# Single edits to a minibinder against a DUF7007 domain-containing protein

The starting design was a 93-residue minibinder set against a DUF7007 domain-containing protein from Pseudomonadota. Nothing was measured in an assay: all structures and all effects on binding were predicted by a model.

Target sequence: MAHFASSPRPTHSIWGSIIMAEEFLPGFWVVTTASHGGIMLSVGRKAAMPEALQLDTANYEEDCDWALPVLAFRDEFEAAQLDCASWLELAVDTARCWHPDRYEAFTGEAVPENASRVLRRRAAYTAAIGKQCVTAAWGDWADWVPKGKTGVVACKVLSVDHLGNARYGEERCYALVDKQAYSKRGEVFCLEDNEHELIDMPEEFRPTKRLE

Starting binder sequence: GFALIKIKRKRGSAYYLYDSNTKKFYKVNKMFFNEKSFNIDEDFEDLIRKYRAVPIEDASAVFEGLNNPDYEVDIIPSDDAFDDLLDLIRRYR

Here is the predicted structure of the unmutated complex.
């Protein structure tokens, strides 16, 4: 059962200066920094990560990735009789949300789209391939944006990867869209599917060349 | 009083507890934090223990996050903590 050795307390992290480090299991360190944190695995723990759950790293950051080693070593947490039920459930929800393909590979359980931000984004951008979708937006506090509008830059979606990240064409479109419609958008806002007014590039975006 | 501060990043969020009496920030441990069950009316020391919150000696990282125009910030104050926190943010600028 417990065939992992304790490891030295980490003194450095990729997330900044460590303000707390706690060894939850031998070789399994929960690390906190002022702005971030995560789980740092010993060499032995990293090598023992199931293929489905492993990232090529010992560092599993606190937003999305931390769930992976928690699930990998779930049986040890439960066997140690730690009071862990609520944060094990949080790890399941996090892995489903941000690592649905890995979760499915590890558990054999499909993740419904409504449980996963990654799956929702992947579906939305897949449907958006070929459309001009917003990549940046400005409120009507910006000088070039009329009251009641949102000013946007849109680019053509060329493809989407398995994590739901879109790849865009280089050509930019500039538009004004209804402020309310934009605020109620789903995962993506495409000009072809929404009322909009095409505009020329705002003066604020034009390159400035110094001649003196 | 005290406040919960949520700083939304592109992928995920950082959570802090702020104690207006001591002007100290505490980094919330996300493995123990459940936003849906958070109750601002609980005792502050109970919240610190429950969420394994760790005091931050150098709050510059917190203020950099609070003032980052790319991040969305939500603040849930107990009664009088909000004005104190706003004053701190303004002074840091």
């Amino acid at each position: 059962m417990a065939h992992f050795a304790s490891s030295p307390r980490p003194t450095h992290s990729i997330w900044g200066s460590i303000i707390m480090a706690e060894e939850f299991l031998p070789g399994f360190w929960v690390v906190t920094t002022a702005s971030h944190g995560g789980i740092m695995l010993s060499v032995g723990r990293k090598a023992a990560m199931p293929e489905a759950l492993q990232l090529d790293t010992a560092n599993y950051e606190e937003d999305c990735d931390w769930a992976l080693p928690v699930l990998a070593f779930r049986d040890e947490f439960e066997a140690a009789q730690l009071d862990c039920a609520s944060w094990l459930e949080l790890a399941v929800d996090t892995a489903r949300c941000w690592h649905p393909d890995r979760y499915e590979a590890f558990t054999g359980e499909a993740v419904p789209e409504n449980a996963s931000r990654v799956l929702r984004r992947r579906a939305a951008y897949t449907a958006a391939i070929g459309k001009q979708c917003v990549t940046a937006a400005w409120g009507d506090w910006a000088d070039w944006v009329p009251k009641g509008k949102t000013g946007v830059v849109a680019c053509k979606v060329l493809s989407v990867d398995h994590l739901g990240n879109a790849r865009y064409g280089e050509e930019r479109c500039y538009a004004l869209v209804d402020k309310q419609a934009y605020s109620k958008r789903g995962e993506v806002f495409c000009l072809e599917d929404n009322e909009h007014e095409l505009i020329d590039m705002p003066e604020e975006f034009r390159p400035t060349k110094r001649l003196e | 009083g005290f406040a919960l501060i949520k700083i939304k990043r592109k992928r995920g969020s950082a959570y802090y507890l702020y104690d207006s009496n001591t002007k100290k920030f505490y980094k919330v441990n996300k493995m123990f934090f459940n936003e849906k069950s958070f109750n601002i009316d609980e005792d502050f020391e109970d919240l610190i223990r429950k969420y394994r919150a760790v005091p931050i000696e150098d709050a510059s990282a917190v203020f950099e996050g609070l003032n980052n125009p790319d991040y969305e910030v939500d603040i849930i104050p107990s009664d009088d903590a909000f004005d104190d926190l706003l004053d701190l943010i303004r002074r840091y600028r």

The binder lay across a target strand and the loop running from Thr33 to His36, which binder Tyr16, Lys27, Ile56 and Ala61 all touched. Binder Arg9, Lys27 and Lys30 formed salt bridges with an acidic target loop carrying Glu62 and Asp63. Binder Met31 sat among the hydrophobic target residues Val30, Ile39, Trp66 and Trp87. Further out, binder Arg11, Phe32, Arg52 and Val54 made additional contacts.

Each candidate carried one edit to the binder and was compared with the baseline, the best design up to that point.

## Tyr51Phe

The predicted affinity for Tyr51Phe was essentially unaltered. The edit removed a hydroxyl from an aromatic ring in the binder's first helix. Neither residue had a lasting contact with the target, so the starting design remained the baseline.

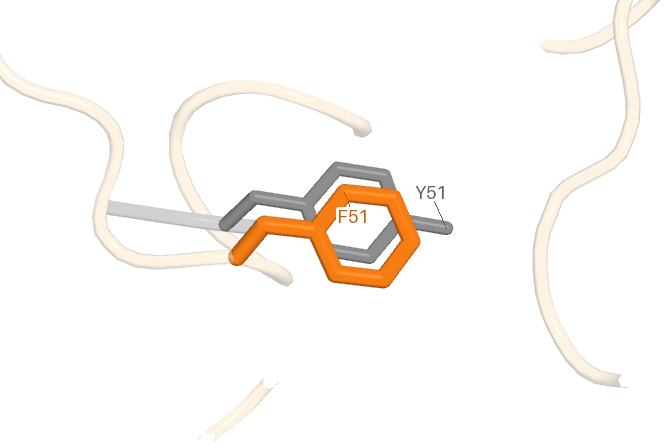
Binder Tyr51Phe, with the old side chain in gray and the new one in orange; target residues, blue in these close-ups, are too distant to appear here. Here and below, any dashes link polar atoms that lie close in one sampled model; a bond that most other predictions lack is treated as absent in the text.

## Met31Ile

In terms of predicted binding, Met31Ile was a step backward from the baseline, and it was dropped. In this binder loop, isoleucine touched the same target residues as methionine: Val30, Ile39, Trp66 and Trp87. A stiffer, branched side chain may have fitted less comfortably in this setting, but the contacts alone did not explain the loss.

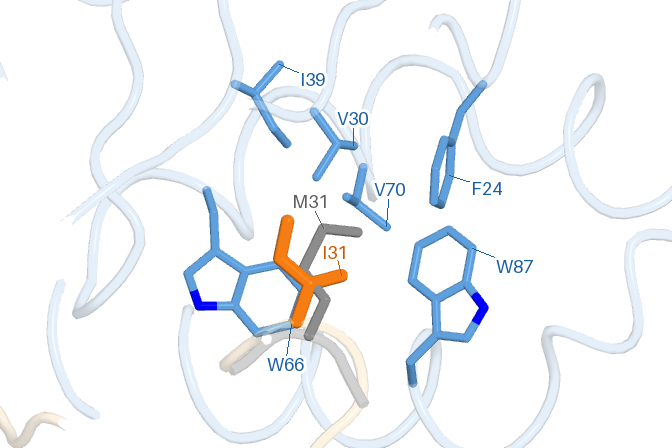
Met31Ile among target Phe24, Val30, Ile39, Trp66, Val70 and Trp87.

## Arg52Glu

Against the baseline, the Arg52Glu candidate roughly tied on predicted affinity. Arg52, in a binder loop, had formed a salt bridge with target Glu22, and glutamate put two negative charges close together instead. Elsewhere, binder Met31 and Asn34 gained contact with target Phe24 and Leu90, respectively, while binder Lys27 lost target Ala34. Either these shifts compensated or the salt bridge had contributed little. Arginine stayed.

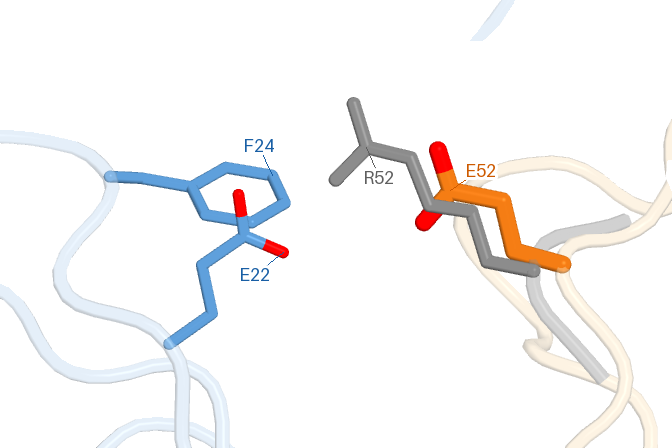
Arg52Glu beside target Glu22 and Phe24.

## Val54Thr

The takeaway for Val54Thr was that predicted binding held steady. Valine, in a binder loop, had rested against target Ile19 and Met20. Threonine, similar in shape but more polar, kept only Ile19. The Met20 contact seemed dispensable, but with no gain the edit was not adopted.

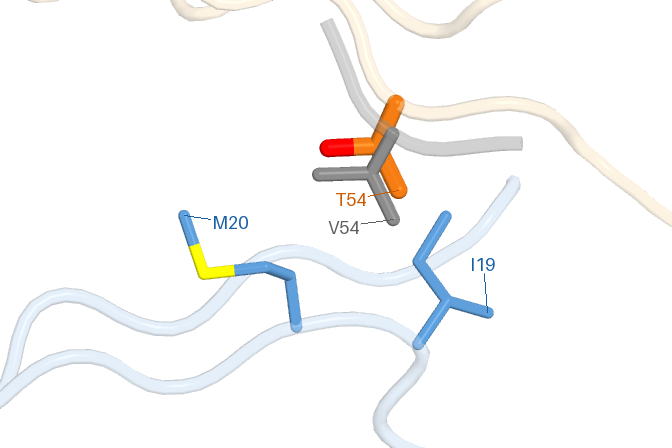
Val54Thr next to target Ile19 and Met20.

## Lys27Ser

Lys27Ser, compared with the baseline, was predicted to reduce affinity sharply. From the binder's third strand, lysine had lain along target Thr32 and Ala34, donated a hydrogen bond to the backbone of His36 and paired with Glu62. Serine only grazed target Thr32, Thr33 and Ala34, and was probably too short to replace either the packing or the charged tip. A new hydrogen bond from binder Arg9 to target His36 did not make up the difference, and lysine was retained.

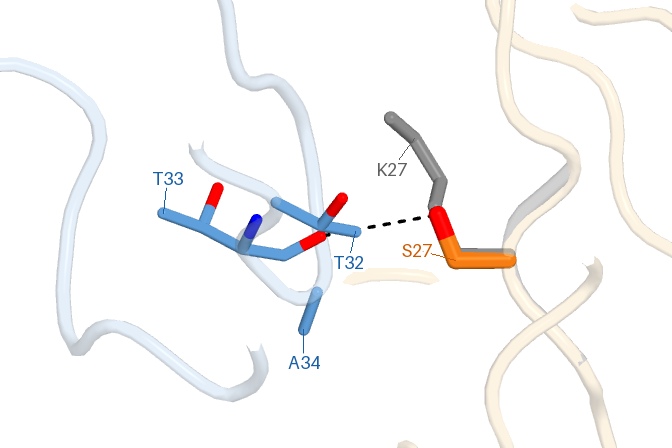
Lys27Ser near target Thr32, Thr33 and Ala34, with the old binder laid onto the new pose.

## Lys30Ala

The predicted affinity for Lys30Ala was improved. This loop lysine had leaned on target Glu62 and formed a salt bridge with Asp63. Alanine gave up the bridge, stayed against Glu62 and added a hydrogen bond to it through the binder backbone. Binder Arg9 and Lys27 also gained packing against target His36, as did binder Phe32 against target Val30. The smaller side chain may have let the loop settle more closely, outweighing the lost charge pair. This candidate became the baseline.

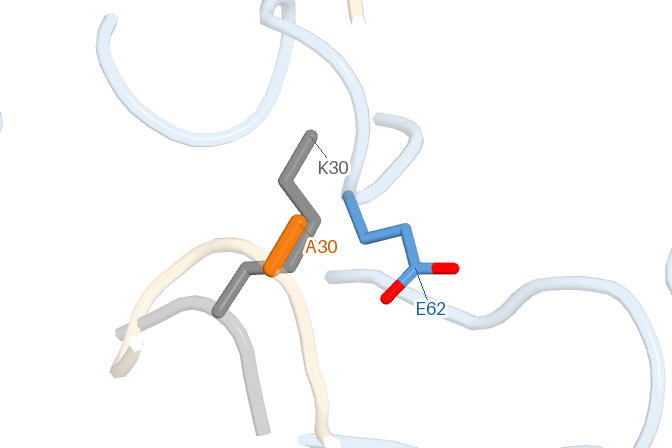
Lys30Ala beside target Glu62, with the old binder laid onto the new pose.

## Asn21Asp

In terms of predicted binding, Asn21Asp was neither a gain nor a loss relative to the Lys30Ala baseline. The edit added a negative charge to a binder loop position that made no persistent target contact in either form. Binder Arg9 picked up a hydrogen bond to target His36 without evident benefit, and the edit was set aside.

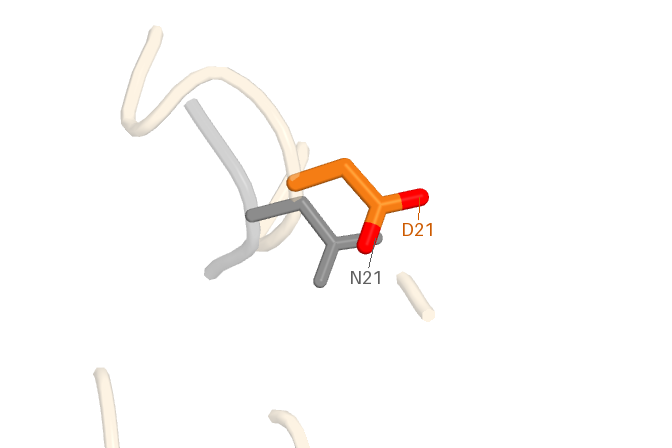
Asn21Asp, with no target residue near enough to be drawn.

## Ile56Val

Against the baseline, the Ile56Val candidate came out about even on predicted affinity. Both side chains reached target Ala34 from a binder loop, which suggested that isoleucine's extra carbon was not needed for that contact. The baseline kept isoleucine.

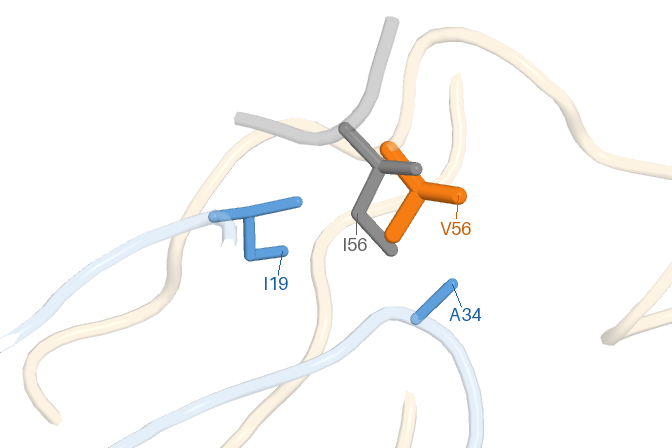
Ile56Val near target Ile19 and Ala34.

## Met31Ile with Lys30Ala in place

The takeaway for Met31Ile on this baseline was that predicted binding barely moved. Isoleucine preserved methionine's packing against target Val30, Ile39, Trp66 and Trp87, along with a hydrogen bond from the binder backbone to Trp87. It also touched target Glu62, while binder Phe32 lost contact with Trp87.

The same edit had been unfavorable next to Lys30, so the neighboring alanine may have made the loop more accommodating. Isoleucine still offered no advantage, and methionine stayed.

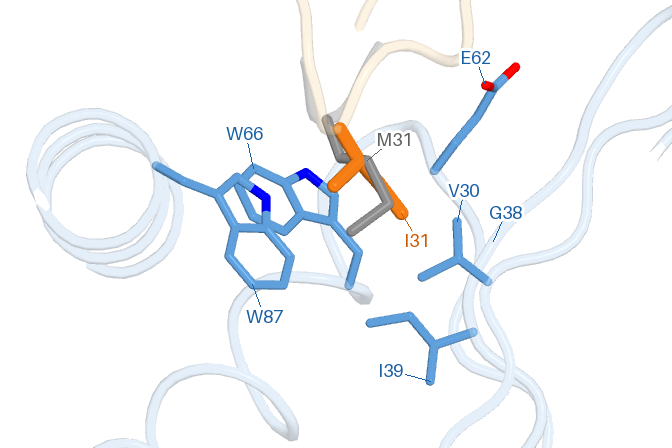
Met31Ile among target Val30, Gly38, Ile39, Glu62, Trp66 and Trp87.

## Lys27Glu

Lys27Glu, compared with the baseline, was predicted to weaken binding severely. Lysine's packing along target Thr32, Ala34, Ser35 and His36 disappeared, as did its hydrogen bond to the His36 backbone. Its salt bridge to target Glu62 gave way to a close approach of like charges.

The pose shifted. Binder Arg9 lost its contacts with target Ser35, His36 and Glu62 and made a backbone hydrogen bond to Arg117, while binder Met31 picked up target Gly38 and Glu62. Together with the serine result, this suggested that the site needed both lysine's reach and its positive charge. The edit was discarded.

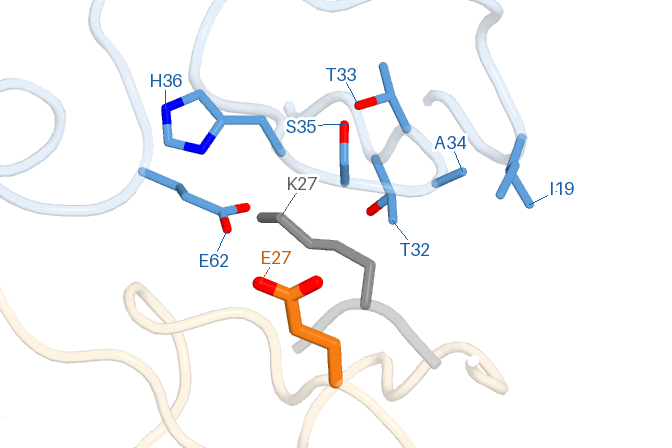
Lys27Glu with target Ile19, Thr32, Thr33, Ala34, Ser35, His36 and Glu62.

## Arg9Leu

The predicted affinity for Arg9Leu was about unchanged. From a binder loop, arginine had formed salt bridges with target Glu62 and Asp63, hydrogen-bonded to the Ser35 backbone and lain against His36. Leucine merely brushed Asp63.

Meanwhile, binder Asn29 and Met31 gained contact with target Glu62, Met31 traded packing on target Trp87 for Gly38, and binder Ala61 lost target Ala34. The contacts did not clearly explain why giving up so much cost so little, though charged interactions exposed to water often yield little net energy. Arginine was kept.

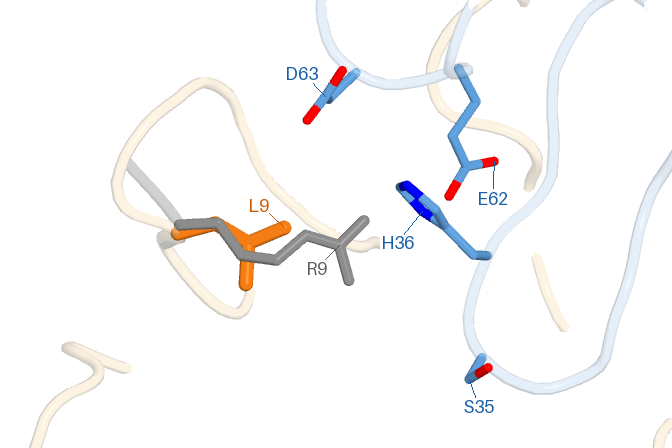
Arg9Leu near target Ser35, His36, Glu62 and Asp63.

## Met31Pro

In terms of predicted binding, Met31Pro was a setback relative to the baseline. Proline kept the contact with target Trp66 and the backbone hydrogen bond to Trp87, but no longer packed against Val30, Ile39 or Trp87. Binder Lys27 also lost target Ser35. The short ring probably left unfilled a hydrophobic space that methionine and isoleucine had both reached, and it may have constrained the loop. The edit was not carried forward.

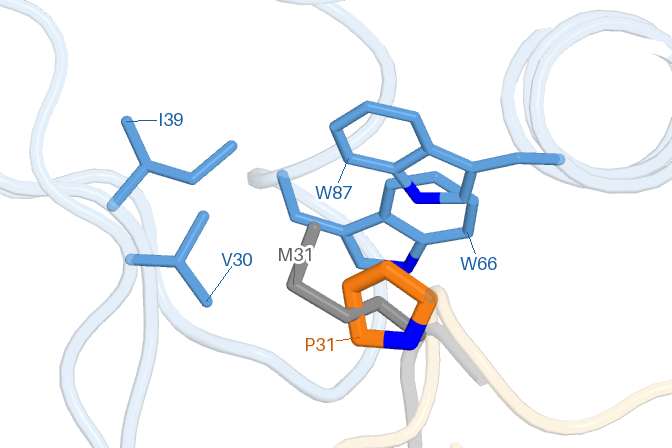
Met31Pro among target Val30, Ile39, Trp66 and Trp87.

## Ala61Val

Against the baseline, the Ala61Val candidate won on predicted affinity. In the binder's second helix, both residues rested on target Ala34 and Ser35, but valine's larger nonpolar surface plausibly covered them more fully. Elsewhere, the backbone of binder Ser13 gained a hydrogen bond to target Asp63. Binder Met31 formed a backbone-to-backbone hydrogen bond with target Glu62 and exchanged packing on Trp87 for Gly38. These adjustments may also have helped. The new baseline carried Lys30Ala/Ala61Val.

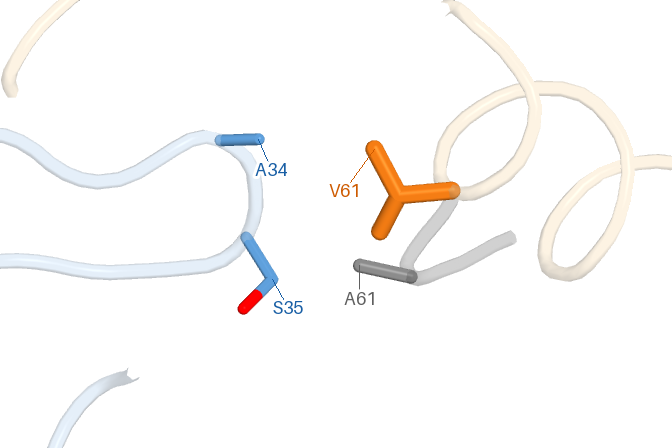
Ala61Val against target Ala34 and Ser35.

## Asn29Tyr

The takeaway for Asn29Tyr was that predicted binding deteriorated. This loop asparagine had hydrogen-bonded to target Thr32 and the backbone of target Val31, while touching Glu62. Tyrosine replaced those interactions with packing against target Val30 and Thr32. Binder Ser13 also lost its bond to target Asp63, and binder Lys27 lost its packing on target Ser35 and His36. The bulky ring appeared to sacrifice well-placed polar contacts and disturb its neighbors, so asparagine stayed.

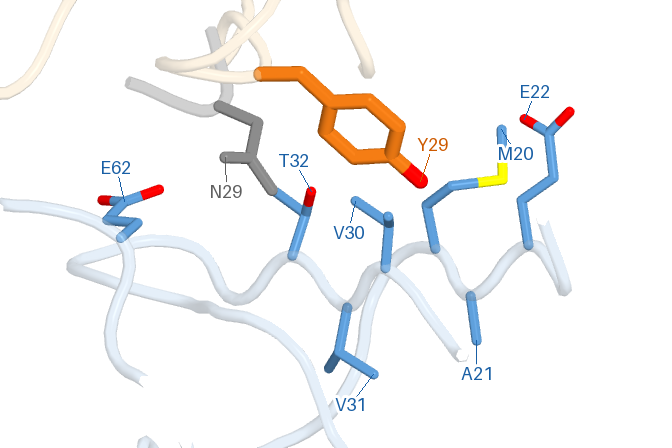
Asn29Tyr with target Met20, Ala21, Glu22, Val30, Val31, Thr32 and Glu62.

## Arg49Lys

Arg49Lys, compared with the baseline, was predicted to preserve affinity. It swapped one positive side chain for another in the binder's first helix, where neither engaged the target consistently. The baseline did not change.

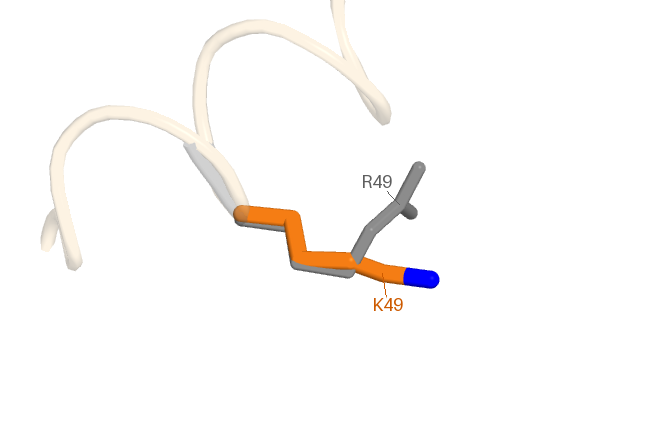
Arg49Lys, with the old binder laid onto the new pose and no target residue close enough to be drawn.

## Ile48Val

The predicted affinity for Ile48Val was much the same as the baseline's. The edit shortened a hydrophobic side chain in the first helix that had no stable target contact before or after. It was not adopted.

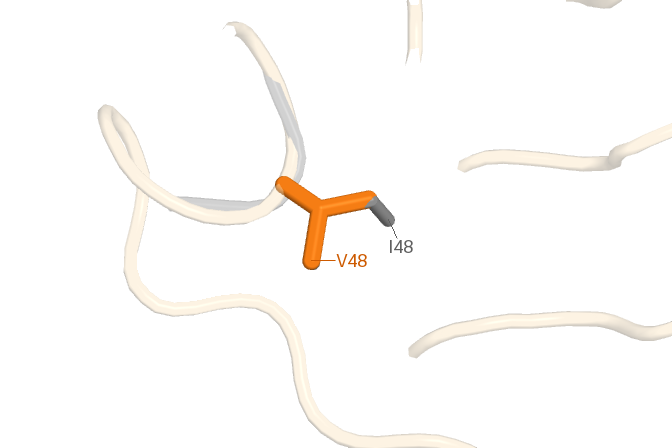
Ile48Val, with no target residue within drawing range.

## The final design

The best design overall was Lys30Ala/Ala61Val. It was predicted to bind far better than the starting design, and its interface was modelled with confidence.

Final binder sequence: GFALIKIKRKRGSAYYLYDSNTKKFYKVNAMFFNEKSFNIDEDFEDLIRKYRAVPIEDASVVFEGLNNPDYEVDIIPSDDAFDDLLDLIRRYR

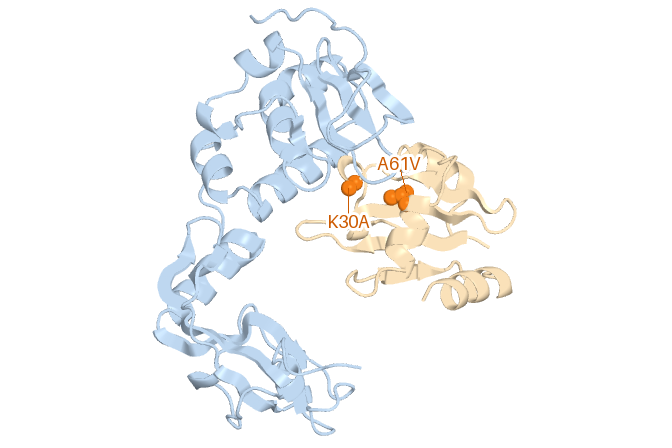
The whole final complex, with the target in pale blue, the binder in pale orange and the Lys30Ala and Ala61Val side chains as orange spheres.

## What this target wants from a binder

The predictions most strongly favored lysine at binder position 27, long enough to lie along the target from Thr32 to His36 and positively charged to meet Glu62. Both shortening it to serine and reversing its charge carried large predicted penalties.

In the adjoining binder loop, the predictions favored a compact hydrogen-bonding asparagine at 29, facing target Val31 and Thr32, and a small alanine at 30, with its backbone bonded to target Glu62. Position 31 called for a hydrophobic side chain able to reach target Val30, Ile39 and Trp66. Methionine was the safest choice, and isoleucine matched it only with Ala30 present. Tyrosine at 29 and proline at 31 were choices to avoid. At binder position 61, valine was favored over alanine against target Ala34 and Ser35.

Salt bridges were not equally valuable: those of binder Arg9 and Arg52 could each be lost with little predicted effect, and Lys30 was better replaced. Conservative edits at binder positions 54 and 56, or away from the interface at 21, 48, 49 and 51, made little difference. Overall, the predictions favored close packing and backbone hydrogen bonds around one well-placed lysine.